The binder covers a mostly helical face of a DUF86 domain-containing protein from Pseudomonadota, where hydrophobic side chains lie among acidic ones beside a short loop. The binder is a nanobody, and residues are numbered sequentially along each chain. All structures were modelled, and effects on binding were predicted from those models rather than measured.

Target: MRSDRLYLADILDAITLIEHWLSASDEDRFLGNELLQSAVLQKLATIGEAAARLSEETKRASQDVPWKEIIGFRNTAVHAYFSVDWRIVFVTAKDDLPALRFAVKRLLG

Starting nanobody: QVQLQESGGGLVQAGGSLRLSCAASGTSFSLTTMGWYRQAPGKERELVASISYDGSTNYADSVKGRFTISRDNAKNTVYLQMNSLKPEDTAVYYCAVRKFRILLSEPDAKYWGQGTQVTVSS

Here is the predicted structure of the unmutated complex.
Amino acid sequence: MRSDRLYLADILDAITLIEHWLSASDEDRFLGNELLQSAVLQKLATIGEAAARLSEETKRASQDVPWKEIIGFRNTAVHAYFSVDWRIVFVTAKDDLPALRFAVKRLLG
Amino acid sequence: QVQLQESGGGLVQAGGSLRLSCAASGTSFSLTTMGWYRQAPGKERELVASISYDGSTNYADSVKGRFTISRDNAKNTVYLQMNSLKPEDTAVYYCAVRKFRILLSEPDAKYWGQGTQVTVSS
Repeated sequence: MRSDRLYLADILDAITLIEHWLSASDEDRFLGNELLQSAVLQKLATIGEAAARLSEETKRASQDVPWKEIIGFRNTAVHAYFSVDWRIVFVTAKDDLPALRFAVKRLLG
Repeated sequence: QVQLQESGGGLVQAGGSLRLSCAASGTSFSLTTMGWYRQAPGKERELVASISYDGSTNYADSVKGRFTISRDNAKNTVYLQMNSLKPEDTAVYYCAVRKFRILLSEPDAKYWGQGTQVTVSS
């Protein structure tokens, strides 16, 4: 679907921006930088919003992607803000977003 | 539940070869990172080799040029080809998988096999 391609591109752009922001950061620097933490979490929520708008057809085409969990990013950012484990956020951004980028590029063909 | 089963260990003379296999069940394999770790008696568990979903590999310095990691996503299996084995390679070898699981509230997505013994005699 045409709309799906736009939402997939939005996911890629958000991943790229997060990876750029974290390219010079280790975990300790991230844990000590509240502005960076907030920016990364906001972009994760943006990824969740874009994923929620993807058609079921697109999600079925890549069932190895945990779409339900990705869509849940926005709920975590909005409703669980005070219970966020920033170490897990950092690990997610460093270790999981590259795999998501790979899967999204595969969908874009 | 992710389950990992290693095989291919055993006793081998120095200079010999072994091929370890790790079969994974309970998860999709295609977006995972797989690794082989080892633990010798009295030592800490150390990374030997890893392979990412895109085929990228990483090796411990002590095994570079001798060990090769590979994966077969259709069989949900990762392999470690071990050549030019040395007595220092004697250890229990463990397969590990990091499942692609994007959860901001859950701390651990790494799963371990039960291990397979590799013994290299001089």

Initially, the nanobody's CDR1 lay against the target's D64 and V65, CDR2 against P98, A99 and F102, and CDR3 across a stretch including F73, T92, D95 and D96. Each mutation was made on the working design, the best up to that point.

## Round 1: T32->N

T32->N in CDR1 ranked better and entered the working design. Neither threonine nor asparagine touched the target steadily. Elsewhere, the binder's Y53 lost its hydrogen bonds to the backbone of target P98 and A99, and its F100 left target L100. These contacts do not explain the gain.

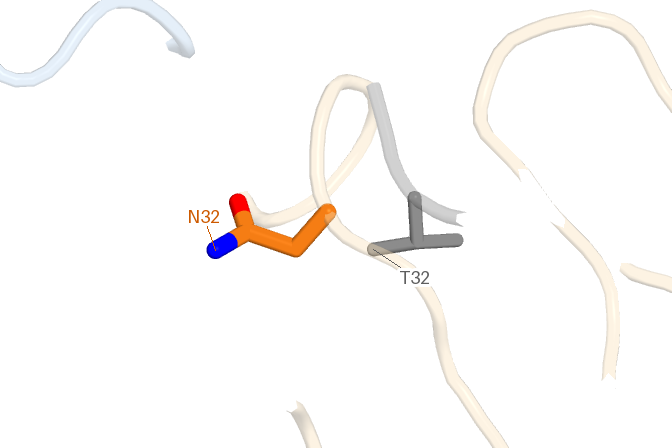
T32->N, with the old side chain gray and the new one orange; target residues, blue in the close-ups, are too distant to appear here. Each close-up shows one of several predicted models, with close polar atoms joined by dashes; the description keeps to bonds found in a majority of the models.

## Round 2: R101->V

Predicted affinity fell sharply with R101->V in CDR3. Arginine had rested on target V91, formed a salt bridge with D95 and hydrogen-bonded through its backbone to T92 and D96. The valine variant could not be placed reliably. A short, branched side chain may lack the reach or backbone shape needed here.

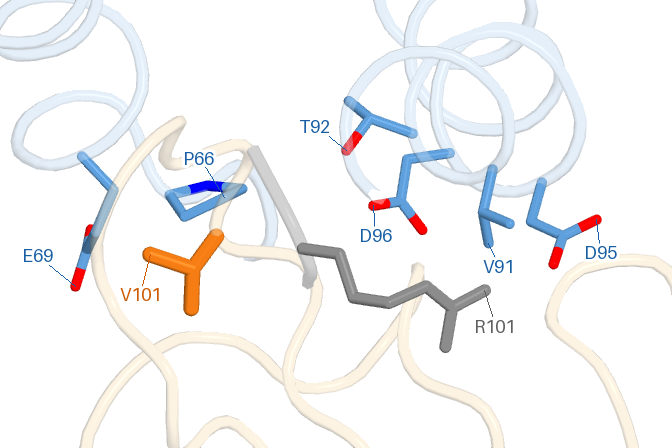
R101->V laid onto the earlier pose, with target V91, T92, D95 and D96.

## Round 3: L31->K

L31->K in CDR1 scored far below the working design. Leucine had nestled among target D64, V65, F102 and A103, and with lysine no dependable binding mode emerged. Despite the nearby aspartate, this spot is largely nonpolar and probably a poor home for a charge.

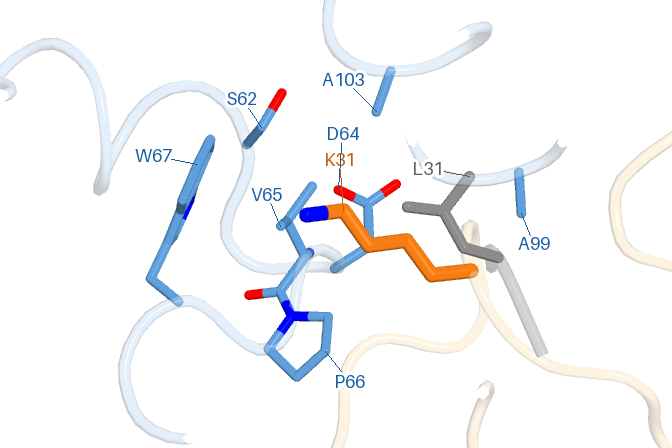
L31->K laid onto the earlier pose, with target D64, V65, A99 and A103.

## Round 4: Y53->H

Y53->H in CDR2 was predicted to be strongly deleterious. Tyrosine had covered target P98, A99 and F102, whereas the histidine variant's position was uncertain. The smaller, more polar ring likely covers this hydrophobic patch less well.

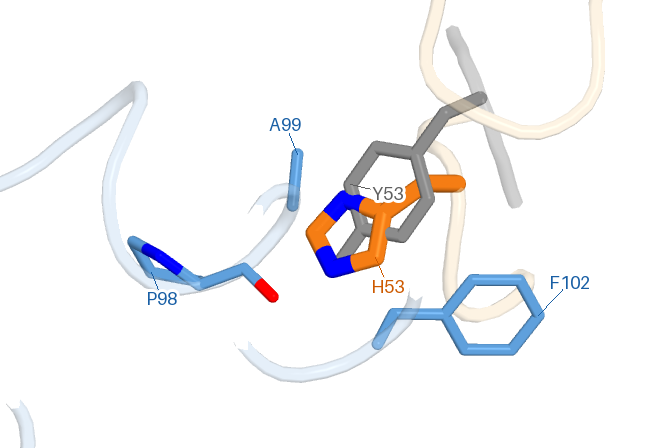
Y53->H beside target P98, A99 and F102.

## Round 5: I102->L

Predicted affinity rose with I102->L in CDR3, and the mutation was kept. Isoleucine had touched target I70 and F73. Leucine retained F73, reached P66, E69 and D96, and made a backbone hydrogen bond to D96. The neighboring binder residue L103 gained contact and a backbone hydrogen bond with target T92. Moving the branch point away from the backbone may have let the loop settle closer.

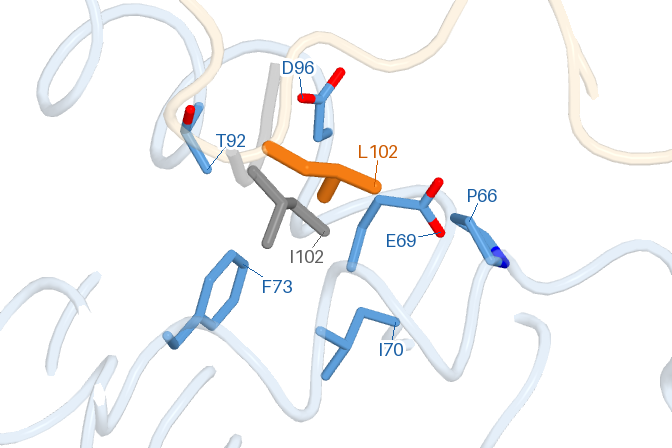
I102->L among target P66, E69, I70, F73, T92 and D96.

## Round 6: S105->R

S105->R in CDR3 ranked much worse. Serine had only grazed target I88, while arginine lay against S83. The binder's L103 traded target F73 and T76 for E69, its L104 took over those two residues, and its L102 lost the backbone hydrogen bond to D96. The bulky arginine seems to have pushed the loop out of register.

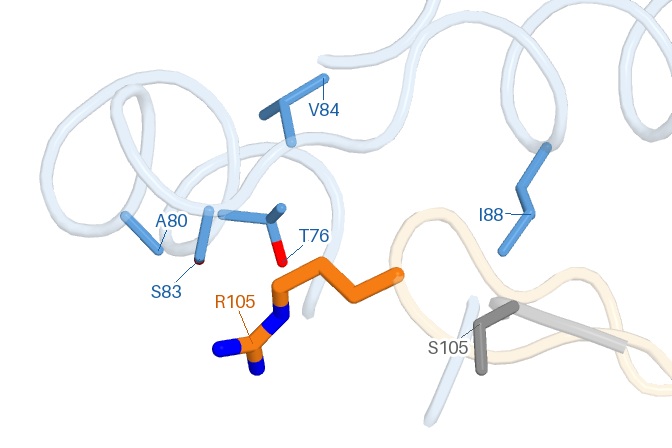
S105->R with the old binder laid onto the new pose, near target T76, S83 and I88.

## Round 7: L104->R

L104->R in CDR3 scored above the working design and was carried forward. Leucine had scarcely reached target I88, whereas arginine lay against E69. Elsewhere, the binder's R98 gained contact with target D95, R101 lost its salt bridge to D95, and P107 left I88. A long, positive side chain plausibly suits the acidic E69, although no salt bridge was modelled between them.

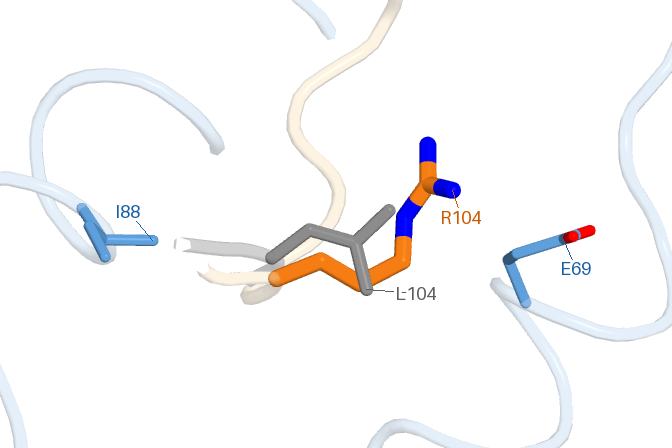
L104->R with target E69 and I88.

## Round 8: L102->R

With L102->R in CDR3, predicted affinity dropped steeply. Leucine by now contacted target P66, E69, I70, F73 and D96, with backbone hydrogen bonds to T92 and D96. Arginine left the complex without a well-defined arrangement. Even with acids nearby, the site seems to need a compact hydrocarbon against I70 and F73.

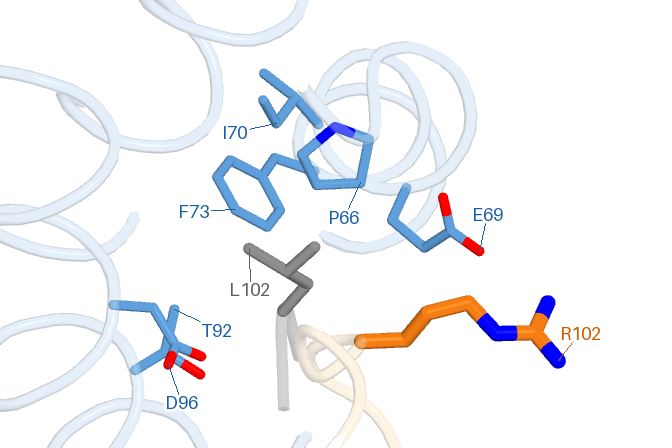
L102->R among target P66, E69, I70, F73, T92 and D96.

## Round 9: L102->I

L102->I, which restored the starting residue in CDR3, ranked far worse. Leucine's fit around target I70 and F73 gave way to an uncertain placement of the binder. Since the isomers are similarly hydrophobic, shape is the likely cause. Isoleucine had supported a modelled interface earlier, so its cost may be greater with R104 in the same loop.

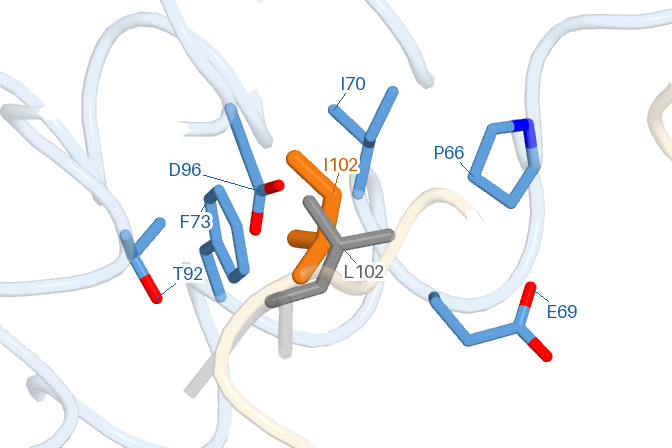
L102->I among target P66, E69, I70, F73, T92 and D96.

## Round 10: S28->Y

S28->Y in CDR1 was predicted to be highly deleterious. Serine had touched only target D64, and tyrosine added V65, P66 and a hydrogen bond to E69. However, the binder's R98 lost its hold on target D95 and its salt bridge to D96. The large ring may have disturbed the seating of the binder, so that more local contact made a poorer interface overall.

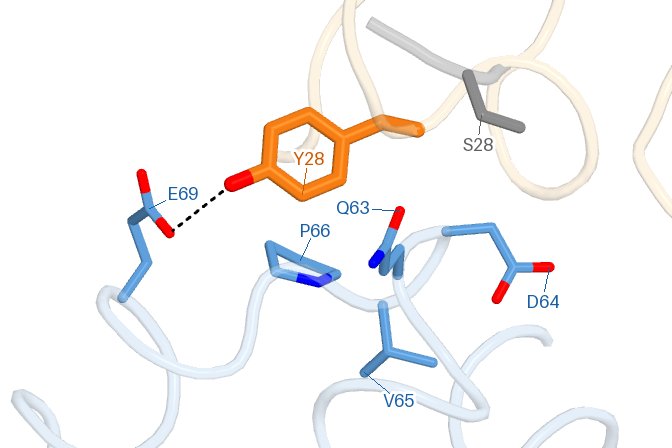
S28->Y beside target D64, V65, P66 and E69.

## Round 11: L31->F

The L31->F variant in CDR1 scored well below the working design. Leucine's contacts with target D64, V65, F102 and A103 were replaced by no trustworthy binding mode. Phenylalanine is also hydrophobic, which suggests that its broad, rigid ring does not fit the space.

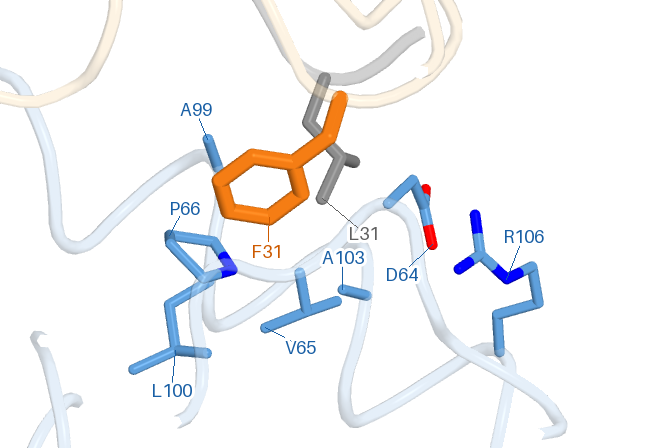
L31->F near target D64, V65, A99 and A103.

## Round 12: Y53->H

Y53->H, tried again with L102 and R104 in the binder, once more ranked far worse. Tyrosine still lay over target P98, A99 and F102, and histidine again left the placement unresolved. The changes in CDR3 apparently did not relieve the need for this CDR2 contact.

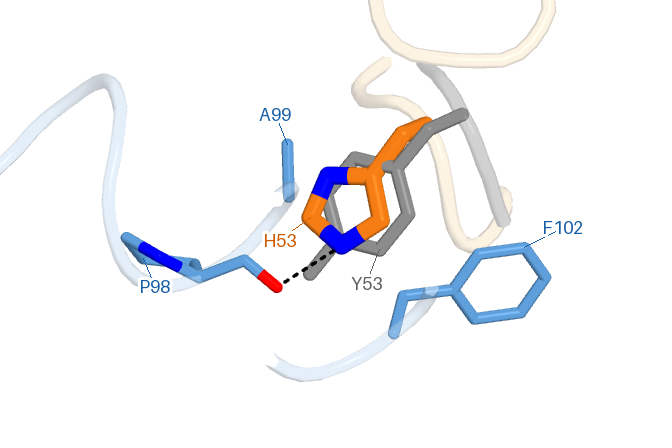
Y53->H with target P98, A99 and F102.

## Round 13: R104->I

R104->I in CDR3 brought a large fall in predicted affinity. Arginine had lain against target E69, but isoleucine met S83 instead. The binder's R98 also lost side-on contact with target D95, as did its L102 with D96. Both leucine and isoleucine fared worse than arginine here, consistent with a preference for length or positive charge.

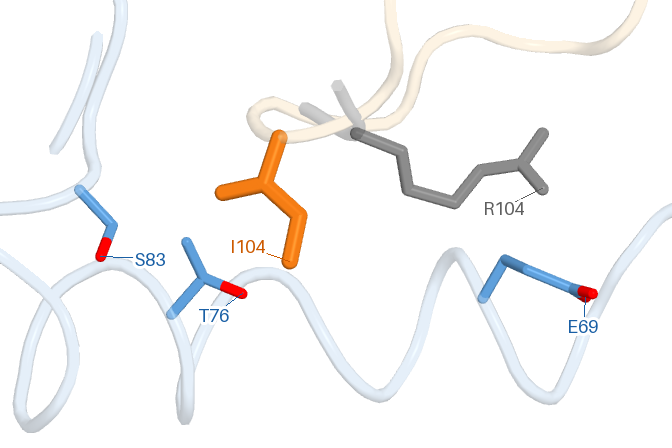
R104->I with target E69, T76 and S83.

## Round 14: L31->R

L31->R in CDR1 ranked far below the working design. Where leucine had fitted against target D64, V65, F102 and A103, arginine yielded no reliable model of the complex. Like lysine, it is probably too long and polar for this recess.

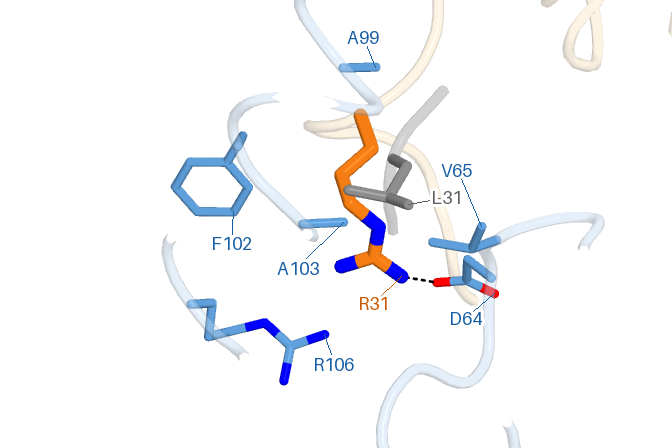
L31->R near target D64, V65, F102, A103 and R106.

## Round 15: L103->E

Predicted affinity fell heavily with L103->E in CDR3. Leucine had occupied a patch formed by target L44, F73, T76, V89 and T92, with a backbone hydrogen bond to T92. Glutamate lay against S83 instead, and the binder shifted. Its F100 gained target I70 and F73 and its R98 a salt bridge to D95, but S28 and S30 lost D64 and L31 lost V65. The cost of burying a carboxylate likely drove the move.

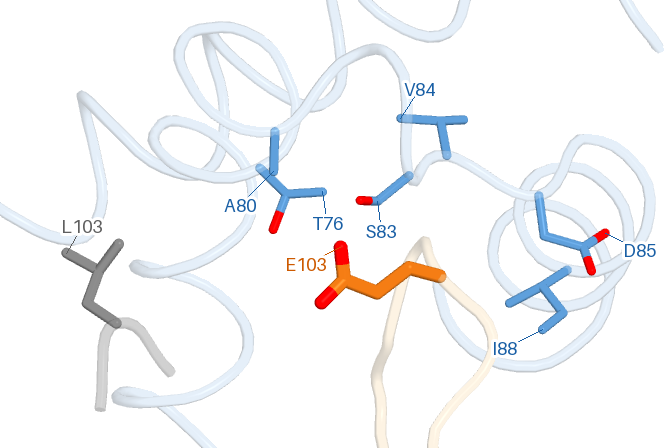
L103->E with the old binder laid onto the new pose, near target T76, S83 and I88.

## Round 16: R98->Y

R98->Y in CDR3 was predicted to be roughly neutral, and arginine stayed. It had touched target D95, hydrogen-bonded to that residue's backbone and formed a salt bridge with D96, while tyrosine made no lasting contact. These polar interactions may add little net benefit, perhaps because water competes for them.

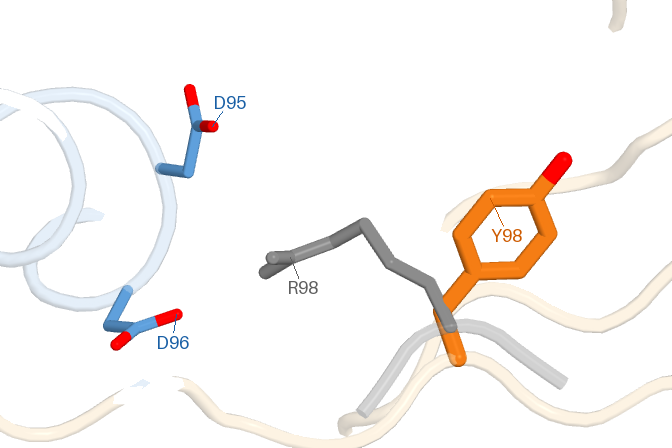
R98->Y beside target D95 and D96.

## Round 17: L31->M

L31->M in CDR1 scored far below the working design. Leucine's seat among target D64, V65, F102 and A103 was not reproduced, and the binder's position became uncertain. Methionine is nonpolar and similar in size, so the site probably depends on leucine's particular branched shape.

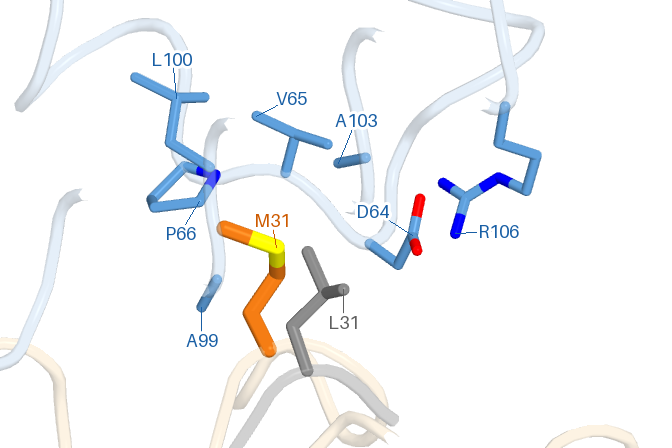
L31->M near target D64, V65, A99 and A103.

## The resulting design

The best design carried T32->N, I102->L and L104->R. It ranked far better than the start, and its interface was modelled with confidence.

Final nanobody: QVQLQESGGGLVQAGGSLRLSCAASGTSFSLNTMGWYRQAPGKERELVASISYDGSTNYADSVKGRFTISRDNAKNTVYLQMNSLKPEDTAVYYCAVRKFRLLRSEPDAKYWGQGTQVTVSS

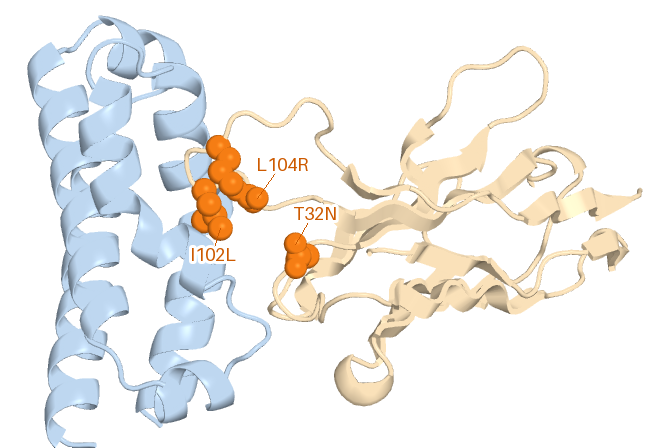
The whole final complex, with the target pale blue, the binder pale orange and the side chains that differ from the start as orange spheres.

## What the target wants

The predictions favor closely fitted hydrophobic side chains: binder L31 against target V65, F102 and A103, Y53 over P98, A99 and F102, L102 against I70 and F73, and L103 against L44, F73 and V89. The backbone of binder residues 101 to 103 adds hydrogen bonds to target T92 and D96. Arginine is favored at binder position 101 and at 104, beside target E69, but appears dispensable at 98. Asparagine is preferred to threonine at 32, for unclear reasons.

In the binder, the predictions argue against charges at 31, 102 and 103, bulky replacements for S28 and S105, and branched aliphatic residues at 101 and 104. Even conservative swaps, such as methionine at 31, histidine at 53 or isoleucine at 102, are predicted to be costly.